The starting design is a nanobody set against a phage tail protein from Eubacteriales, with all three CDR loops touching the target.

Target sequence: MNKDKMILKDNTTIELEAGASLSNIQVAAADRAGMVAIWKKMTADNLSSVQIQTGAGLTVGTYTDLVLVSETSAVSSDGSVLTSYRFREKTDEEKRLDALEEGQEVLNGAVDDLGKATSDLADQIGGEQ

Starting nanobody: QVQLQESGGGLVQAGGSLRLSCAASGRTFSRLTIGWFRQAPGKEREFVTAINGSGDSTNYADSVKGRFTISRDNAKNTAYLQMNSLKPEDTAVYYCAGAAFLSNIREEDVVYWGQGTQVTVSS

Predicted starting complex, target first:
């Protein structure tokens, strides 16, 4: 009787109509305004830490850095909206690319600092001549 | 679109009780999380309590826990706030609120607001 729950990083707790698979997370809303409110919570930051719990409160899934792949909503005659979300975890390749980009930003900063130091030295030498 | 209307506010002496009602339009009431917020004079609107669509999960602000009880009757499209052991600091405009999710319901997360009903607790 108790529904499973999806808990986002900001502790937003969303009741699930279906949650057995990340590829088919189903959420019901009272109307389109409710659906939009839920959709607004599906940000990269909120998806960086996600728990799936049973209705009894047992954690059955813990994920970091979920990626929202797709969303499909169906509106019923009573105005309610059922949205199916497809999520996936980041691949090992995506994690490696993120790490490389972070490291490259550090290196670019160091190169910029060295460039400024080299330019300052060049100016000092040129001014003696 | 869902519309909410409160009733049951009024003047009550400290230690007394009131029951607020929140009636919803439409046929999707059971899909809404219903909450109550309140705004005292000169203060920001604050969370009081919420109940999920099926009524099996509730949440209370520490300041009202043990004194207030939220409930709902989905057949009547109505939620209730039973307020017992009222104190002068409970004086506020009480707003019924509808949201698409339970916990961590902040003012900006509310989708549907009622018009508010005044509760005044005299000492």
């Amino acid at each position: 009787m108790n529904k499973d729950k999806m808990i986002l990083k900001d502790n937003t707790t969303i009741e699930l109509e279906a949650g057995a698979s990340l590829s088919n997370i189903q959420v019901a809303a009272a109307d389109r305004a409710g659906m939009v409110a839920i959709w607004k919570k599906m940000t990269a930051d909120n998806l960086s830490s996600v728990q799936i719990q049973t209705g009894a409160g047992l954690t059955v899934g813990t994920y970091t850095d979920l990626v929202l792949v797709s969303e499909t909503s169906a509106v019923s005659s009573d105005g309610s909206v059922l949205t199916s979300y497809r999520f996936r975890e980041k691949t090992d390749e995506e994690k490696r690319l993120d790490a490389l980009e972070e490291g490259q930003e550090v290196l670019n900063g160091a190169v910029d600092d060295l460039g400024k130091a080299t330019s300052d030295l060049a100016d000092q030498i040129g001014g003696e001549q | 679109q869902v519309q909410l209307q409160e009733s049951g506010g009024g003047l009550v002496q400290a230690g007394g009780s009131l029951r607020l009602s929140c009636a919803a339009s439409g046929r999707t009431f059971s899909r809404l999380t219903i909450g109550w917020f309140r705004q005292a004079p000169g203060k920001e609107r604050e969370f009081v309590t919420a109940i999920n669509g099926s009524g099996d999960s509730t949440n209370y602000a520490d300041s009202v826990k043990g004194r207030f009880t939220i409930s709902r009757d989905n057949a009547k499209n109505t939620a209730y706030l039973q307020m017992n052991s009222l104190k002068p600091e409970d004086t506020a405009v009480y707003y019924c609120a509808g949201a698409a999710f339970l916990s961590n319901i902040r003012e900006e997360d509310v989708v549907y607001w009622g018009q508010g009903t005044q509760v005044t607790v005299s000492s």

All structures here are computed rather than measured, so every effect on binding is a prediction. Residues are numbered sequentially along each chain, not by an antibody scheme.

In CDR1, T28, R31 and L32 gather around target A30, which lies in a loop. CDR2 faces a target strand, where binder N52 hydrogen-bonds to target E15. CDR3 spans a strand and a helix: its L102 makes a main-chain hydrogen bond with target T13, while A100, F101 and V111 lie along the target helix carrying A33, G34, I38 and K41. Binder D109 forms a salt bridge with target K41, and binder Y112 hydrogen-bonds to target D31. This design is the first baseline, and each candidate is compared with the best design up to that point.

## Candidate 1: N104T/V111I

The CDR3 pair N104T/V111I ranks about level with the baseline. Threonine gives up the hydrogen bond from N104 to the backbone of target D10. Isoleucine, one carbon larger than valine, keeps the contact with target A33 and reaches A37, a helical turn away. The gains and losses may cancel, or may all be minor. Neither mutation is kept.

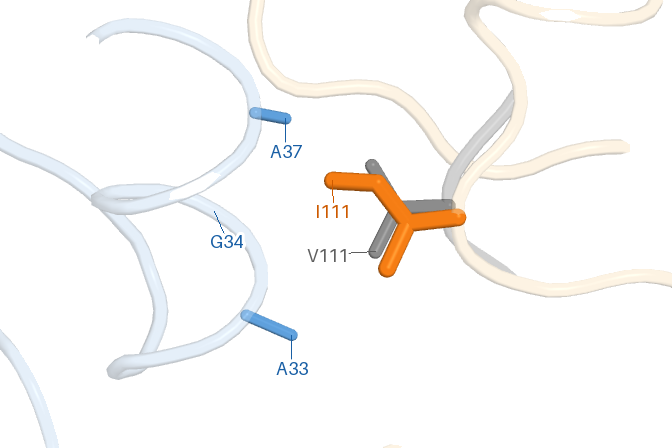
V111I beside target A33, G34 and A37, with the old side chain in gray, the new one in orange and target residues in blue. Only one of the repeated predictions is pictured each time, with dashes for its possible hydrogen bonds; the text counts only contacts that most of the models share.

## Candidate 2: L102F

With L102F in CDR3, predicted affinity increases. The main-chain hydrogen bond to target T13 survives, and the ring now rests against that threonine, plausibly adding buried surface next to the bond.

The effect spreads beyond the site. Binder G53 and S54 pick up hydrogen bonds to target E15 as N52 loses its own, and binder S103 and N104 give up bonds to the target's T13 side chain and D10 backbone, respectively. L102F enters the baseline.

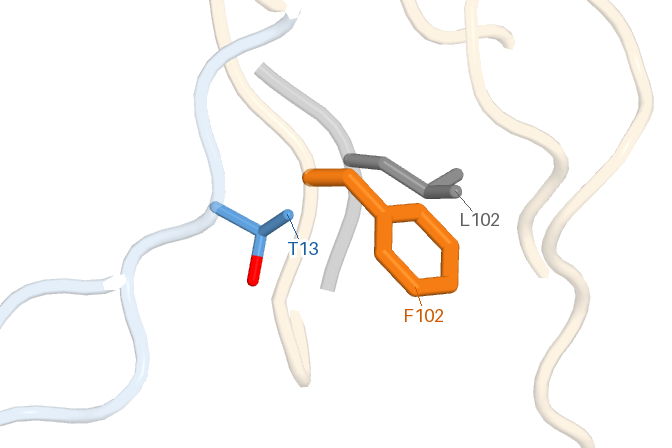
L102F with target T13.

## Candidate 3: S57D/Y112R

S57D/Y112R ranks higher than the baseline. In CDR2, S57 only grazes target K5, whereas aspartate forms a salt bridge with it. At the end of CDR3, arginine trades the tyrosine's hydrogen bond and packing against target D31 for a salt bridge to the same residue. Binder F101 also gains contact with target A37.

Each mutation sets an opposite charge beside a charged target residue, which is a likely reason for the gain, though their shares cannot be separated. Both are carried forward.

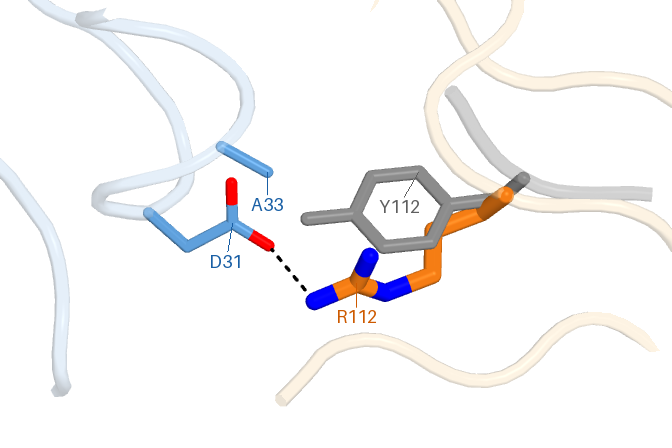
Y112R with target D31 and A33.

## Candidate 4: S54D

Predicted affinity decreases with S54D in CDR2. The serine hydrogen-bonds to target E15 through its backbone and its hydroxyl. Aspartate retains the backbone bond but puts a carboxylate next to the glutamate. It does touch target N2 and K3 and bond to the K3 backbone, yet this apparently fails to pay for the lost donor and the charge repulsion. The baseline keeps S54.

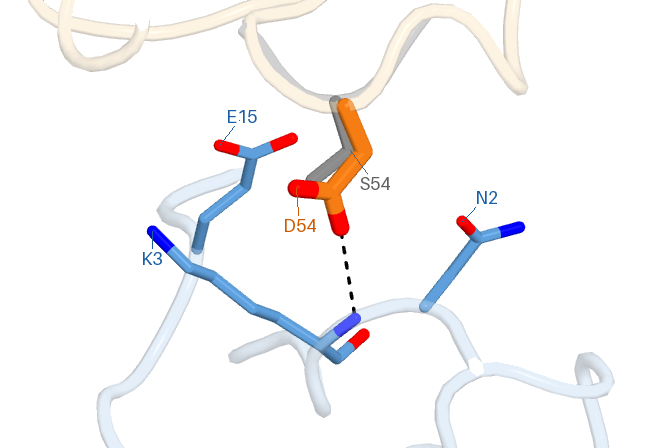
S54D with target N2, K3 and E15.

## Candidate 5: N52S/I105L

N52S/I105L is superior by the score. In the baseline, N52 of CDR2 has only glancing contact with target K5 and E15, while the shorter serine hydrogen-bonds to E15. Position 105 in CDR3 has no consistent target contact with either side chain.

There are costs: binder G53 loses its backbone bond to E15, binder D56 loses a salt bridge to K5, and binder D57 now lies near the negative charge of E15. The serine's bond is the most visible explanation for the gain, but an indirect effect of L105 on loop shape cannot be excluded. The pair joins the baseline.

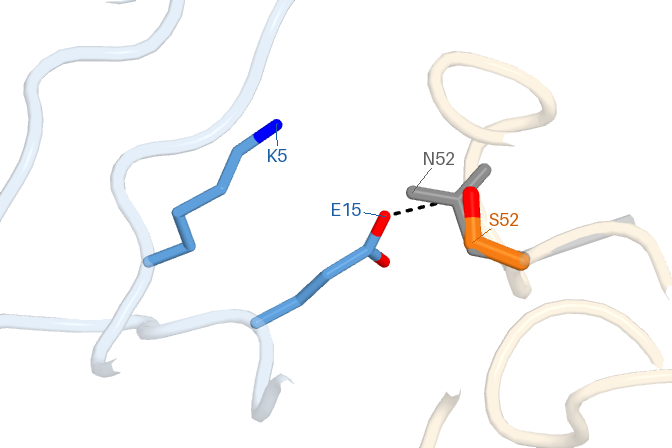
N52S with target K5 and E15.

## Candidate 6: L32A/S54V

L32A/S54V ranks far lower. In CDR1, alanine no longer reaches target A30 as the leucine does. In CDR2, valine lies against target N2, K3 and E15 and keeps the backbone bond to E15, but has no hydroxyl to offer the carboxylate. Either loss could account for the drop, and both mutations are discarded.

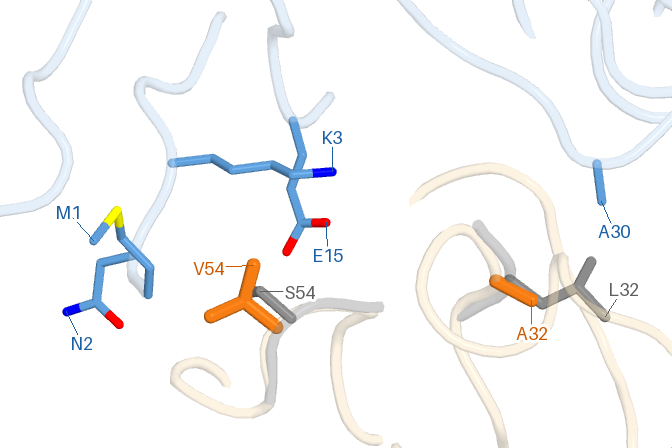
S54V and L32A with target M1, N2, K3, E15 and A30.

## Candidate 7: S52W

With S52W in CDR2, predicted affinity decreases sharply. The indole spreads over target K5, T13 and E15, but the serine's hydrogen bond to E15 is gone. Binder S54 also loses its backbone bond to E15, and the ring of binder F102 comes away from T13. The site seems too tight to take so much bulk without disturbing its neighbors, and S52 stays.

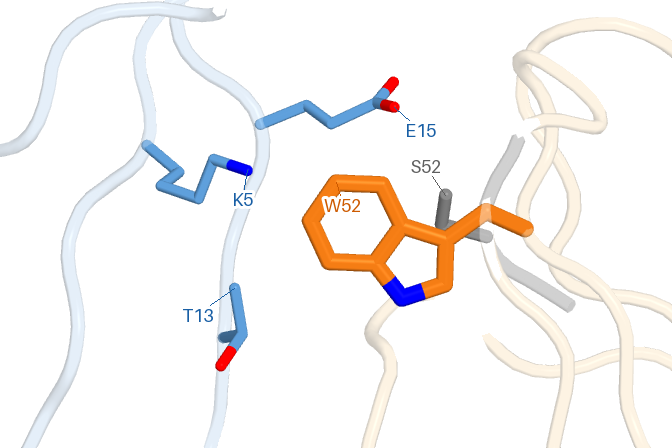
S52W with target K5, T13 and E15.

## Candidate 8: S54N/D109N

S54N/D109N is markedly inferior by the score. Asparagine at 54 preserves the serine's backbone and side-chain bonding to target E15 and adds some packing. In CDR3, D109 by now only brushes target K41, as does its replacement. Some close approaches between like charges even disappear. The contacts do not explain this result, and the baseline is unchanged.

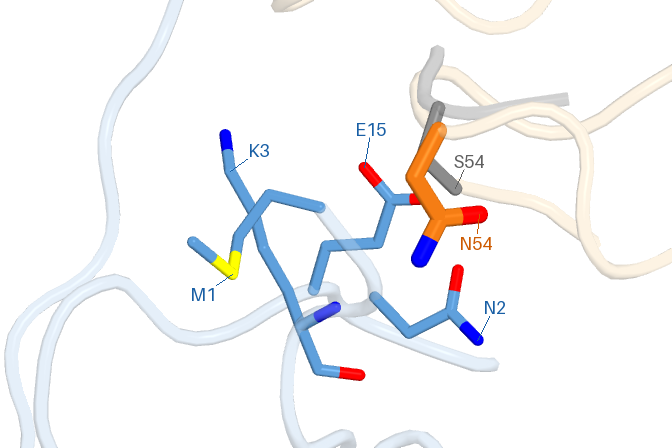
S54N with target M1, N2, K3 and E15.

## Candidate 9: F101H

F101H, in CDR3, ranks lower. Phenylalanine bridges the target's strand and helix, touching T12, A37 and K41. Histidine holds on to T12 and K41 but loses A37. A smaller, more polar ring is probably a poorer partner for the alanine's methyl group, and F101 is retained.

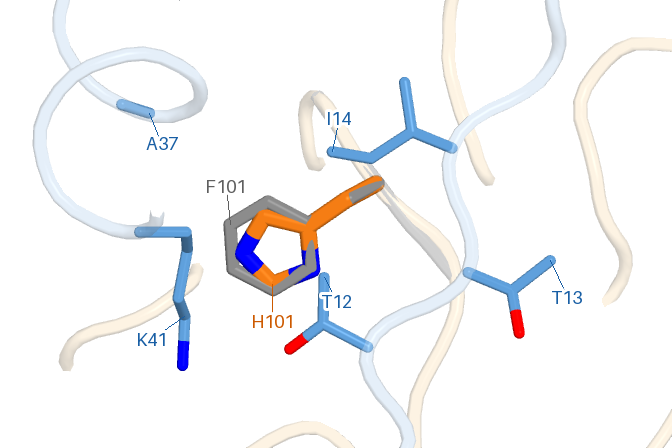
F101H with target T12, T13, I14, A37 and K41.

## Candidate 10: D56G

D56G in CDR2 leaves predicted affinity essentially unchanged. The aspartate touches target N2 and hydrogen-bonds to the backbone of target K3, but it also sits near target E15. Glycine keeps only a faint contact with N2. Relief from repulsion may offset the lost interactions. The mutation is not adopted.

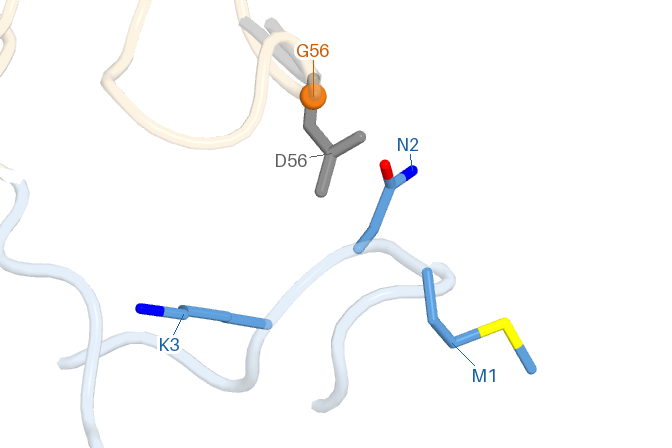
D56G with target M1, N2 and K3.

## Candidate 11: G53K/S103N

G53K/S103N ranks far below the baseline. Both original residues make little contact. Lysine in CDR2 lies against target E15, bonds to it through the main chain and reaches the backbone of target A28. Asparagine in CDR3 touches and hydrogen-bonds to target T13.

Meanwhile, binder S52 loses its bond to E15, and binder F101 loses target A37. The larger side chains may be displacing more valuable interactions than they add, though neither can be singled out. Both are dropped.

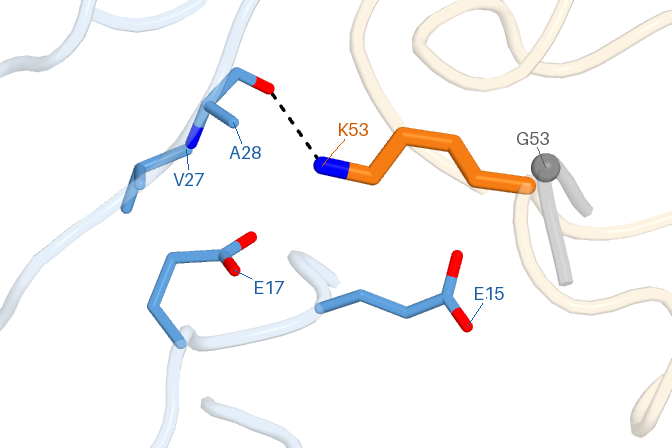
G53K with target E15, E17, V27 and A28.

## Candidate 12: A100F

A100F in CDR3 brings a large decrease in predicted affinity. Alanine fits against G34 and I38 of the target helix, where the glycine allows a close approach. Phenylalanine loses I38 and lies across target D31, A33, G34 and A37 instead. Binder F101 and V111 lose their contacts with A37 and A33, respectively, which suggests that the ring crowds them off the helix. The baseline keeps alanine.

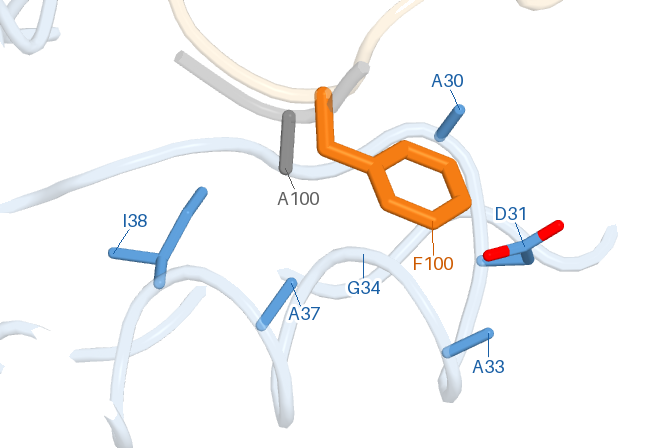
A100F with target A30, D31, A33, G34, A37 and I38.

## Candidate 13: S54T/D109G

By the score, S54T/D109G is far inferior. Threonine bonds to target E15 as serine does and adds packing against target K3 and E15. Glycine removes the marginal contact of D109 with target K41, which forms a salt bridge with binder E108 instead.

Nothing in these contacts accounts for so large a drop. A branched side chain could strain CDR2, or glycine could loosen CDR3, but both ideas are conjecture. Neither mutation is carried forward.

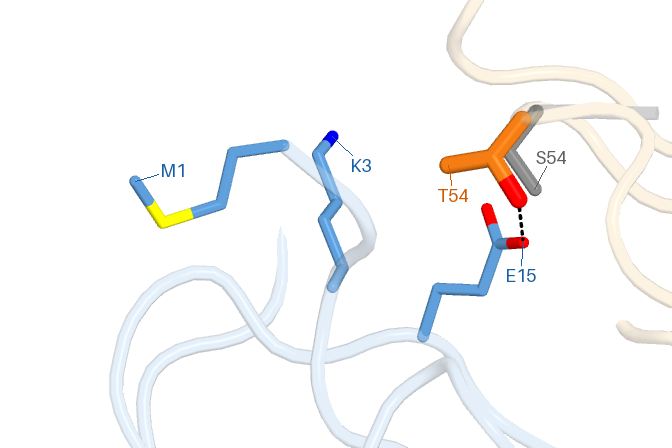
S54T with target M1, K3 and E15.

## Candidate 14: D56G/F101L

D56G/F101L ranks much lower. Glycine again gives up the bond to the target K3 backbone and most of the contact with N2. Leucine at 101, like histidine, touches target T12 and K41 but misses A37.

Since D56G alone is about neutral, F101L is the likelier cause, although the two may interact. That would mean hydrophobicity is not enough at 101, and that the reach of the phenyl ring matters too. The baseline stands.

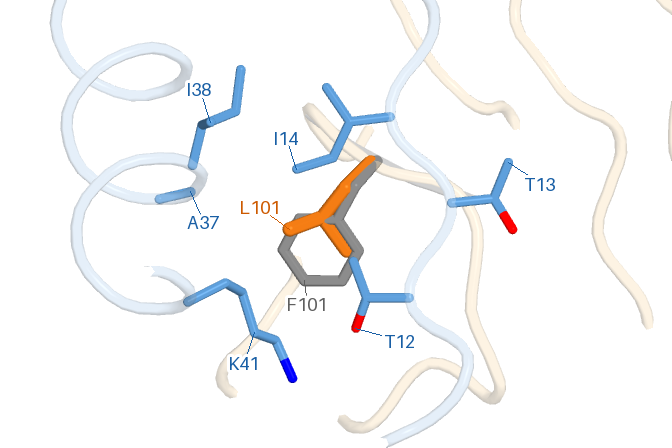
F101L with target T12, T13, I14, A37, I38 and K41.

## Candidate 15: D56T/F102E

Predicted affinity decreases steeply with D56T/F102E. Threonine in CDR2 still touches target N2 and removes a negative charge near target E15, but loses the bond to the K3 backbone. Glutamate in CDR3 loses the phenylalanine's packing and main-chain bond with target T13, and brings its own negative charge close to E15.

Binder S54 also loses its backbone bond to E15, and binder F101 loses target A37. F102E looks the more disruptive mutation, but it is not tested alone. Neither is kept.

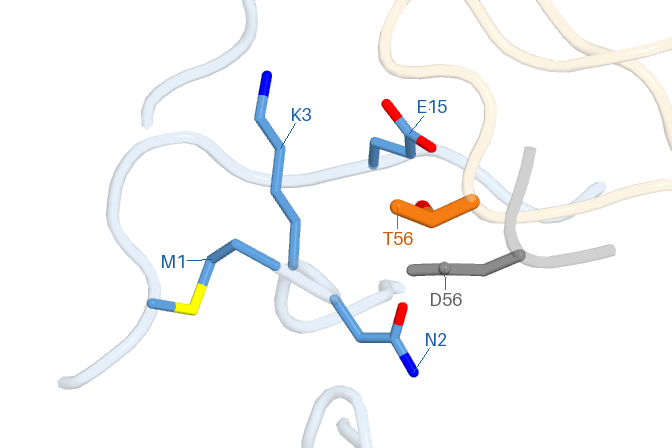
D56T with target M1, N2, K3 and E15.

## The final design and what the target favors

The best design overall is candidate 5, which carries N52S/S57D/L102F/I105L/Y112R. It ranks far higher than the starting nanobody, and its interface is predicted with confidence.

Final nanobody: QVQLQESGGGLVQAGGSLRLSCAASGRTFSRLTIGWFRQAPGKEREFVTAISGSGDDTNYADSVKGRFTISRDNAKNTAYLQMNSLKPEDTAVYYCAGAAFFSNLREEDVVRWGQGTQVTVSS

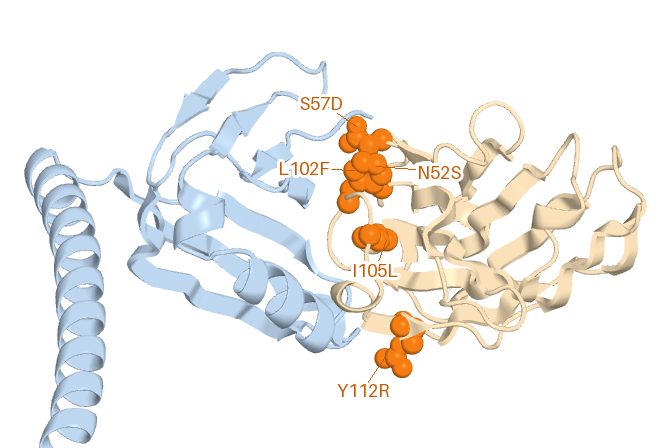
The whole final complex, with the target in pale blue, the binder in pale orange and the side chains that differ from the start as orange spheres.

In CDR2, the predictions favor small hydrogen-bond donors around target E15, namely serines at binder 52 and 54. Tryptophan at 52 and aspartate at 54 each rank lower on their own. So does every other candidate that changes G53 or S54, though always with a second mutation present. Position 56 tolerates glycine.

Complementary charges are favored as a pair, with binder D57 facing target K5 and binder R112 near target D31. Only the D57 salt bridge remains evident in the final model.

For packing, the predictions favor a small residue at binder 100 against the target helix, phenylalanine at 101 reaching target A37, and phenylalanine at 102 over target T13 with its main-chain bond intact. Binder V111 against target A33, and T28, R31 and L32 around target A30, complete the interface. The changes to avoid are bulk at 52 or 100, smaller side chains at 101, and a negative charge at 54 or, less certainly, at 102.